Q: A cysteine between a serine and a proline marks this site on a UPF0033 domain-containing protein from Bacillota. The binder is an antibody Fv, numbered sequentially along each chain.

Target: MEIDVRGLSCPIPVIRTKAAVEKGEKSLLIMGDTEVARENVAKYLKGAGFSIVDNGVENGVWCIKAEK

Starting design: VH: QVQLPESGPRLVKPSETLSLTCSVSGESIIGDTLGWTWIRQHPGKGLEWIGNIYLNGVAEYSPSLKTRLTISIDTSKNQFYLRLNSATAADTAVYYCARIYYLDYDSDHWGFGMDVWGQGTTVTVSS VL: DIVMTQSPLSLPVTPGEPASISCRSSQSLQASDGDNFLDWYLQKPGQSPQLLIYLASNRFSGVPDRFSGSGSGTYFTLKISRVEAEDVGVYYCMQTLSDPHTFGQGTKVEIK

Predicted starting complex, target first:
Amino acid sequence: MEIDVRGLSCPIPVIRTKAAVEKGEKSLLIMGDTEVARENVAKYLKGAGFSIVDNGVENGVWCIKAEK
Amino acid sequence: QVQLPESGPRLVKPSETLSLTCSVSGESIIGDTLGWTWIRQHPGKGLEWIGNIYLNGVAEYSPSLKTRLTISIDTSKNQFYLRLNSATAADTAVYYCARIYYLDYDSDHWGFGMDVWGQGTTVTVSS
Amino acid sequence: DIVMTQSPLSLPVTPGEPASISCRSSQSLQASDGDNFLDWYLQKPGQSPQLLIYLASNRFSGVPDRFSGSGSGTYFTLKISRVEAEDVGVYYCMQTLSDPHTFGQGTKVEIK
């Protein structure tokens, strides 16, 4: 499932990620544009039992790939 | 049952640091909450967002205060903190802490809000 | 910054009559999924603010059904179908879509 949280204030990026996890999604690709949101989303996913497969930044846009 | 008493000095001299504590009782500060916030209200004025602290220890700050502002969390004491350097009379306000919590209105949509607030503490910055 | 403008700033009411408060934002508060990140808070005299409405139209737990929120984009309304004496205080709209989070100036509701 792909989730675009660019331009959104915290804590919205985590809320959108949590909504997908609560619906039973086990493979997520999230992209955003603030470091605070990147750290919060990564922390949430690890606590929810996901493995972070990729976590990178290119041109001010971060992308997290996570699988459970 | 969750309570958020604010504490700290009521009088702060200009140029000194304004320091406040929010003590979380009735639940763990790292429980099932999104984060914690500080809000202030100047005399006779409306509400102003100061900043948020998240469970990972990362903070966000209002741009107007960012250069003077530190918000931090101590999970072992179940507390979070506000530190505002170089206080001026413009920092005189009632300071509130509040909980940022998940609010589910249907299975596809999640919201959030400040569902629990402290009682507020008045801080005066004056000679 | 997103500027939130409330109207009216003062609203004297007679108990039992309806009341309506508007909130306009300088930018759309609607996210790409359609949710509007606009909340309403009430601060009763001498008390801390309390959450009434989140995501423009959803009543927080325990809020009486005489309170309703509506609107989308840049214009939002809070309605009280029948004002009671305990409803006096200052009502604030708040946007949480963009940093910094911002409040309206407040609408003081009082019994005339």

What kind of evidence is there?

A: Every structure and outcome is a computed prediction, not an assay result. Each step is compared with the parent, the best design so far.

Q: Light-chain D33 forms a salt bridge with target R16, and light-chain F37 rests on target I12 and R16. Do D33N and F37V together favour complex formation?

A: They are predicted to disfavour it, and no reliable pose emerges. Losing both charge and ring probably loosens the hold on R16.

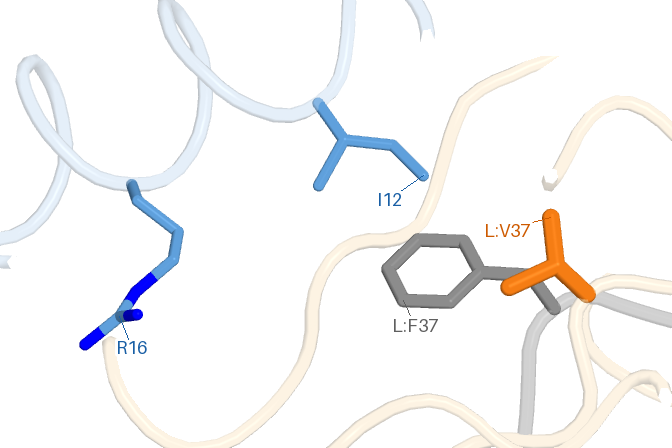
Light-chain F37V by target I12 and R16, with the old side chain gray, the new orange and the target blue. Each close-up shows one of several predicted models, with close polar atoms joined by dashes; the text follows the consensus of the predictions, so the two can differ.

Q: Light-chain T96 grazes target S9 and I12. Would T96F beat the parent?

A: Probably not; it is predicted to fall short. The ring adds no real contact, and light-chain F37 leaves R16, perhaps nudged aside.

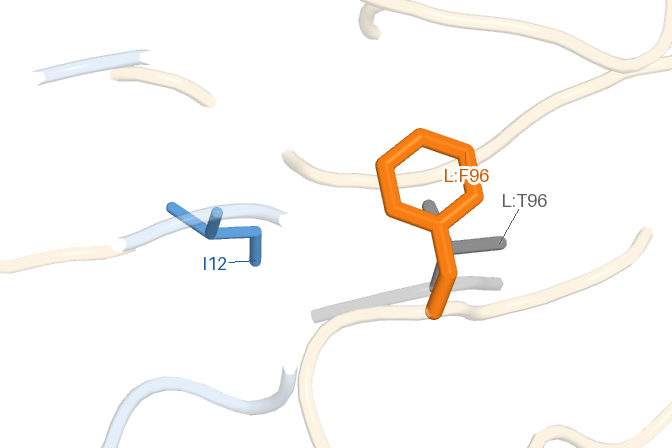
Light-chain T96F by target I12.

Q: Heavy-chain Y54 lies against target C10, V36 and N40. Say we combine Y54M with light-chain F37D, at the ring over I12 and R16. Gain, loss or no real change?

A: A large predicted loss, with no dependable pose. Both aromatic rings go, and aspartate likely suits greasy I12 poorly.

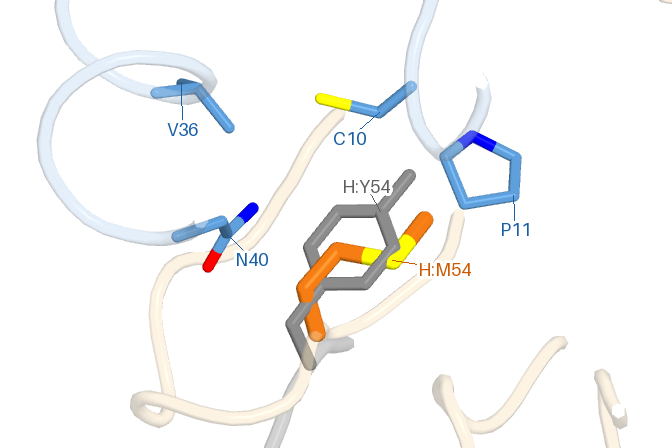
Heavy-chain Y54M by target C10, P11, V36 and N40.

Q: Heavy-chain G111, in CDR-H3, just brushes target I15. Is binding favoured by G111I?

A: Strongly disfavoured in the model, which finds no convincing pose. The loop may need glycine's flexibility or small size.

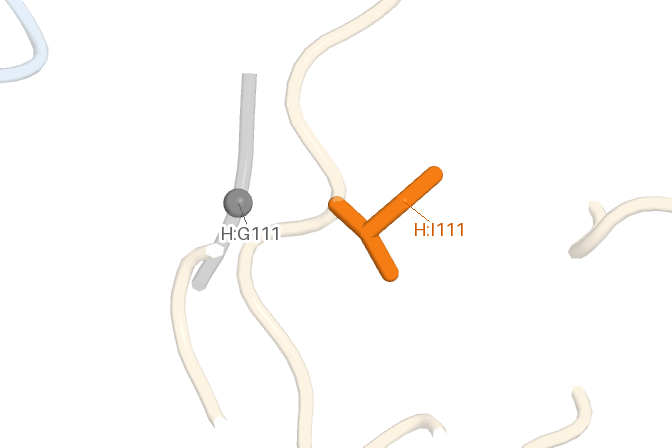
Heavy-chain G111I, with no target residue near enough to draw.

Q: Heavy-chain Y102 leans on target I15 and K18. Would Y102W, with heavy-chain G111T beside I15, outdo the parent?

A: It is expected to fall short. Tryptophan keeps those contacts and threonine skims I12 and I15. Despite new contacts elsewhere, heavy-chain Y54 loses V36 and N40, suggesting that added bulk shifts the fit.

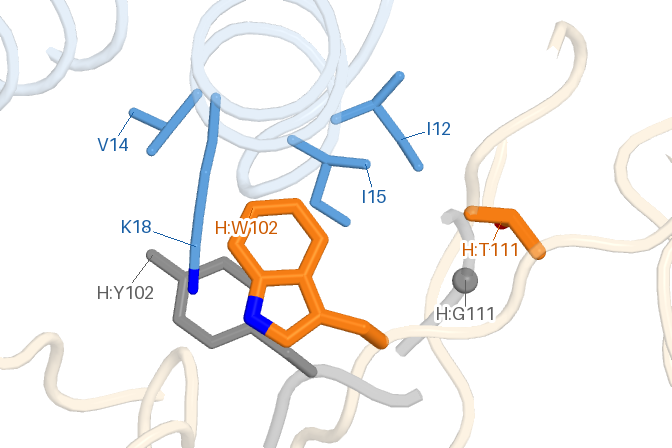
Heavy-chain Y102W and G111T by target I12, V14, I15 and K18.

Q: What about heavy-chain Y54W and G111Q, at the tyrosine on C10, V36 and N40 and the glycine near I15: gain or loss?

A: A large computed loss, without a trustworthy pose. The glycine's removal might explain it, so tryptophan cannot be judged separately.

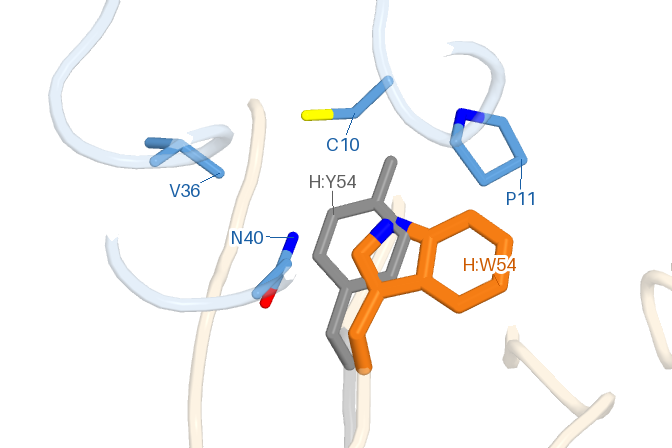
Heavy-chain Y54W, overlaid on the parent's pose, by target C10, P11, V36 and N40.

Q: Is the complex favoured by heavy-chain G111D, near I15, plus light-chain F37V, over I12 and R16?

A: Heavily disfavoured, by prediction, and no pose is reliable. A charge beside a hydrophobic patch and a missing ring could both hurt.

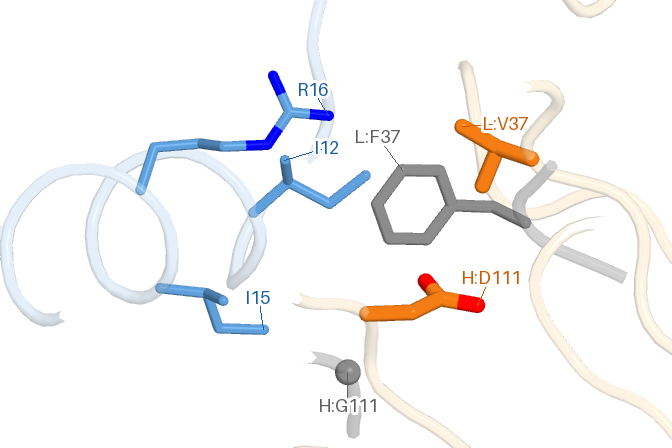
Light-chain F37V and heavy-chain G111D by target I12, I15 and R16.

Q: Heavy-chain N56 hydrogen-bonds to target N40, and light-chain L97 bonds backbone to backbone with target S9. Would N56G with L97I beat the parent?

A: Yes, the model says, and both carry forward. The glycine backbone bonds to target K43, while isoleucine keeps the S9 bond and reaches target L8. Heavy-chain V58 gains N40, and Y54 trades V36 for P11. Either edit could be behind the apparently closer fit.

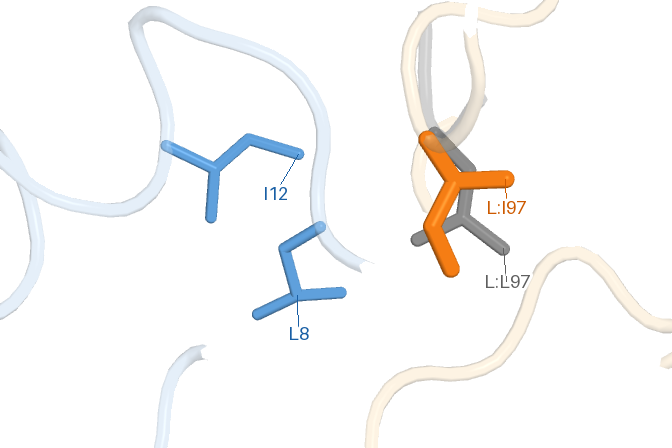
Light-chain L97I by target L8 and I12.

Q: Heavy-chain Y54 now bonds to the C10 backbone and covers C10, P11 and N40; heavy-chain A59 grazes V36. Gain or loss from Y54E with A59Y?

A: A large predicted loss. Glutamate keeps only the packing on C10 and P11, the new tyrosine finds no lasting contact, and heavy-chain V58 leaves target E39. The original ring and hydroxyl are probably missed.

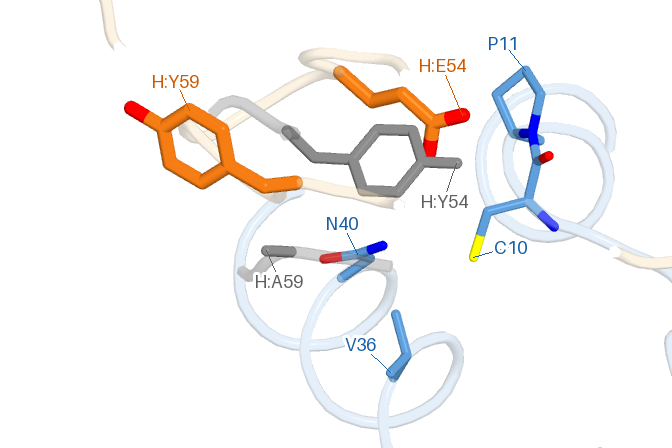
Heavy-chain Y54E and A59Y by target C10, P11, V36 and N40.

Q: Heavy-chain D108 pairs with target K23, and light-chain F37 sits on I12. Do D108S and F37M favour binding?

A: They sharply disfavour it in the prediction. Methionine still meets I12, but the K23 salt bridge disappears, as does that from light-chain D35 to R16. New contacts to R16 from light-chain S32 and D33 apparently cannot compensate.

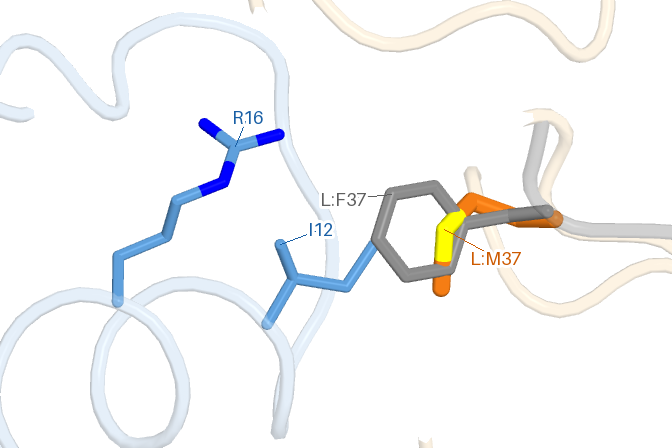
Light-chain F37M by target I12 and R16.

Q: Light-chain H101 hydrogen-bonds to S9 and the C10 backbone. Would H101K surpass the parent?

A: Most likely, by the model, and it is kept. Lysine preserves those bonds, while the backbones of light-chain T96 and I97 add bonds to S9. Its flexible reach may let CDR-L3 settle around the serine.

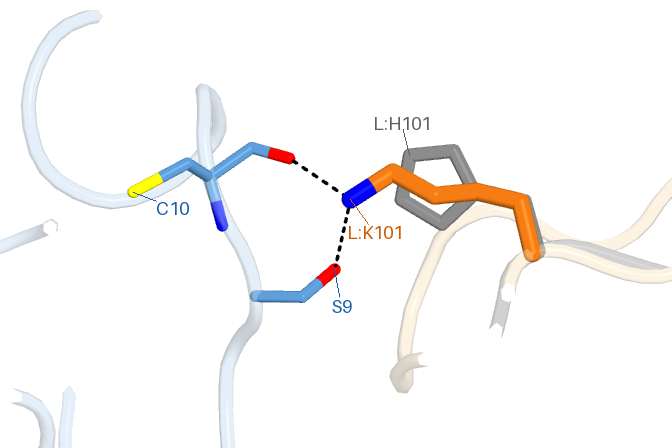
Light-chain H101K by target S9 and C10.

Q: Light-chain I97 touches L8 and holds S9 through its backbone. Say we make I97A: gain or loss?

A: A predicted loss. The backbone-to-backbone bond survives, but the L8 contact and other S9 bonding, including light-chain T96's, vanish. The branched side chain probably steadies the loop.

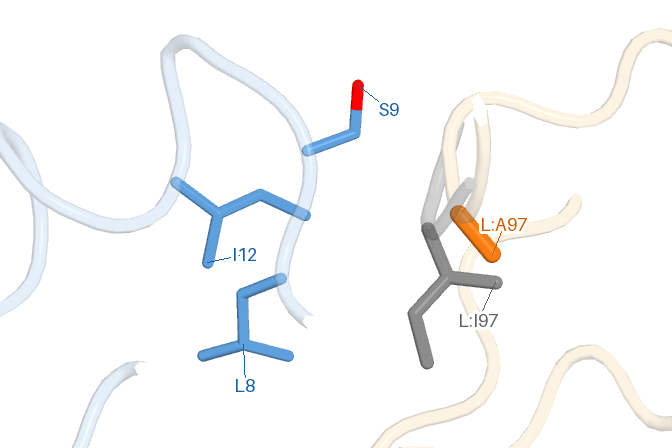
Light-chain I97A by target L8, S9 and I12.

Q: The light-chain T96 backbone bonds to S9, which light-chain D99 now only skims. Is the complex favoured by T96V with D99T?

A: Favoured, computationally, and both join the parent. Their own contacts are unchanged, but the light-chain S98 backbone now bonds to S9, hinting at a better loop shape.

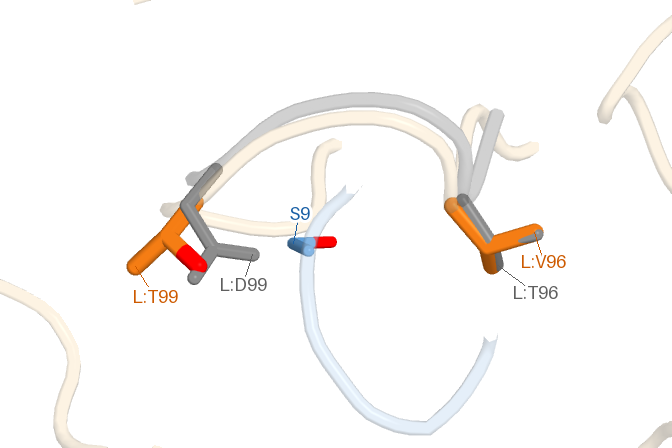
Light-chain T96V and D99T by target S9.

Q: Light-chain I97 meets L8 and S9, and light-chain K101 holds S9 and C10. Would reverting both, I97L and K101H, beat the parent?

A: No, it is predicted to fall far short. Leucine misses L8, and histidine only brushes C10. Light-chain T99 gains a bond to S9, but V96 and S98 lose theirs, so the loop's residues seem to work together.

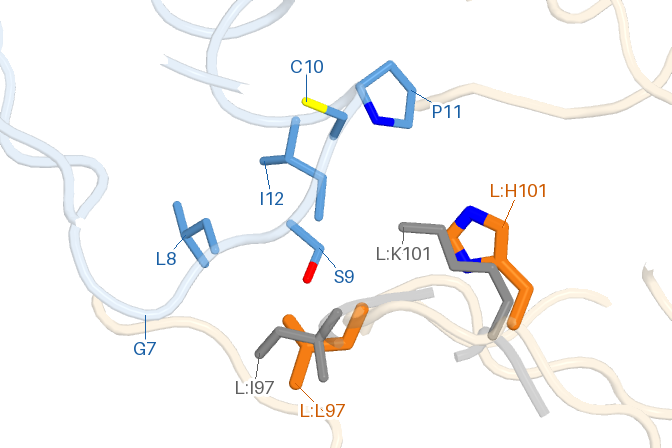
Light-chain I97L and K101H by target G7, L8, S9, C10, P11 and I12.

Q: Heavy-chain F112 covers P11 and I12, and light-chain F37 also meets I12. Gain or loss from F112M with F37I?

A: A large modelled loss. Methionine touches P11 and I15, and isoleucine stays on I12. The contacts explain little, though flat rings may fill this space better.

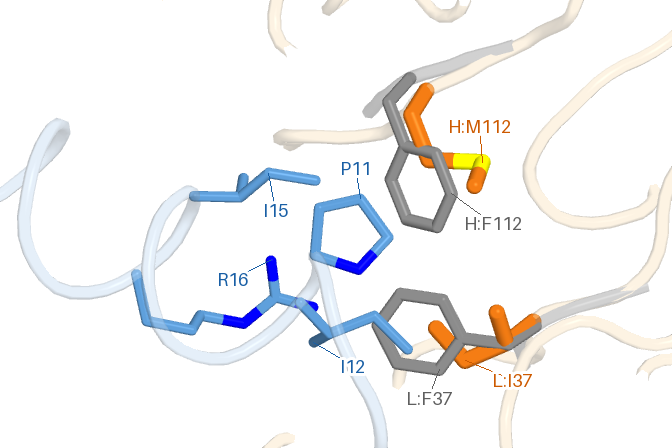
Heavy-chain F112M and light-chain F37I by target P11, I12, I15 and R16.

Q: Heavy-chain L34 rests on P11 and I15. Is binding favoured or disfavoured by L34F?

A: Neither; predicted binding is about level, so leucine stays. Phenylalanine makes no stable contact and heavy-chain Y102 leaves K18, but Y102 gains P11 and heavy-chain D32 meets target Y44, perhaps balancing things.

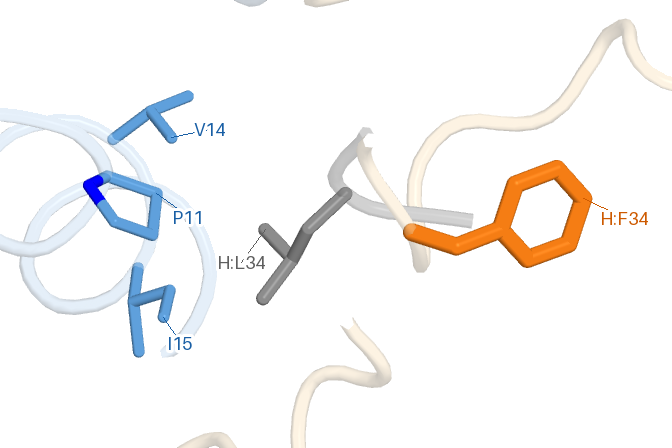
Heavy-chain L34F by target P11, V14 and I15.

Q: Which design is best overall?

A: The one with heavy-chain N56G and light-chain T96V, L97I, D99T and H101K, predicted to bind far better than the start.

Final design: VH: QVQLPESGPRLVKPSETLSLTCSVSGESIIGDTLGWTWIRQHPGKGLEWIGNIYLGGVAEYSPSLKTRLTISIDTSKNQFYLRLNSATAADTAVYYCARIYYLDYDSDHWGFGMDVWGQGTTVTVSS VL: DIVMTQSPLSLPVTPGEPASISCRSSQSLQASDGDNFLDWYLQKPGQSPQLLIYLASNRFSGVPDRFSGSGSGTYFTLKISRVEAEDVGVYYCMQVISTPKTFGQGTKVEIK

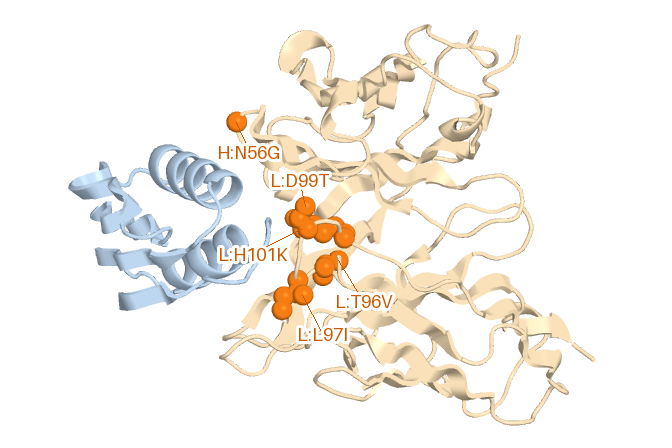
The final complex, target pale blue and binder pale orange, with changed side chains as orange spheres.

Q: What does this target want from a binder?

A: The predictions favour a CDR-L3 whose backbone cradles target S9, with isoleucine at light-chain 97 against L8 and lysine at 101 bonding to S9 and C10. Over the target's stretch from C10 to I15 they favour aromatics at heavy-chain 54 and 112 and light-chain 37, though these were only changed alongside other edits. Heavy-chain Y102 and W110 cover I15 and K18, and G56 and V58 lie by K43. Aspartates answer the target's positive charges: light-chain 33 and 35 for R16, heavy-chain 32 for K18 and 108 for K23. The predictions argue against giving up those rings or the acids facing R16 and K23, replacing heavy-chain G111, putting a ring at light-chain 96, or trimming light-chain 97 to alanine.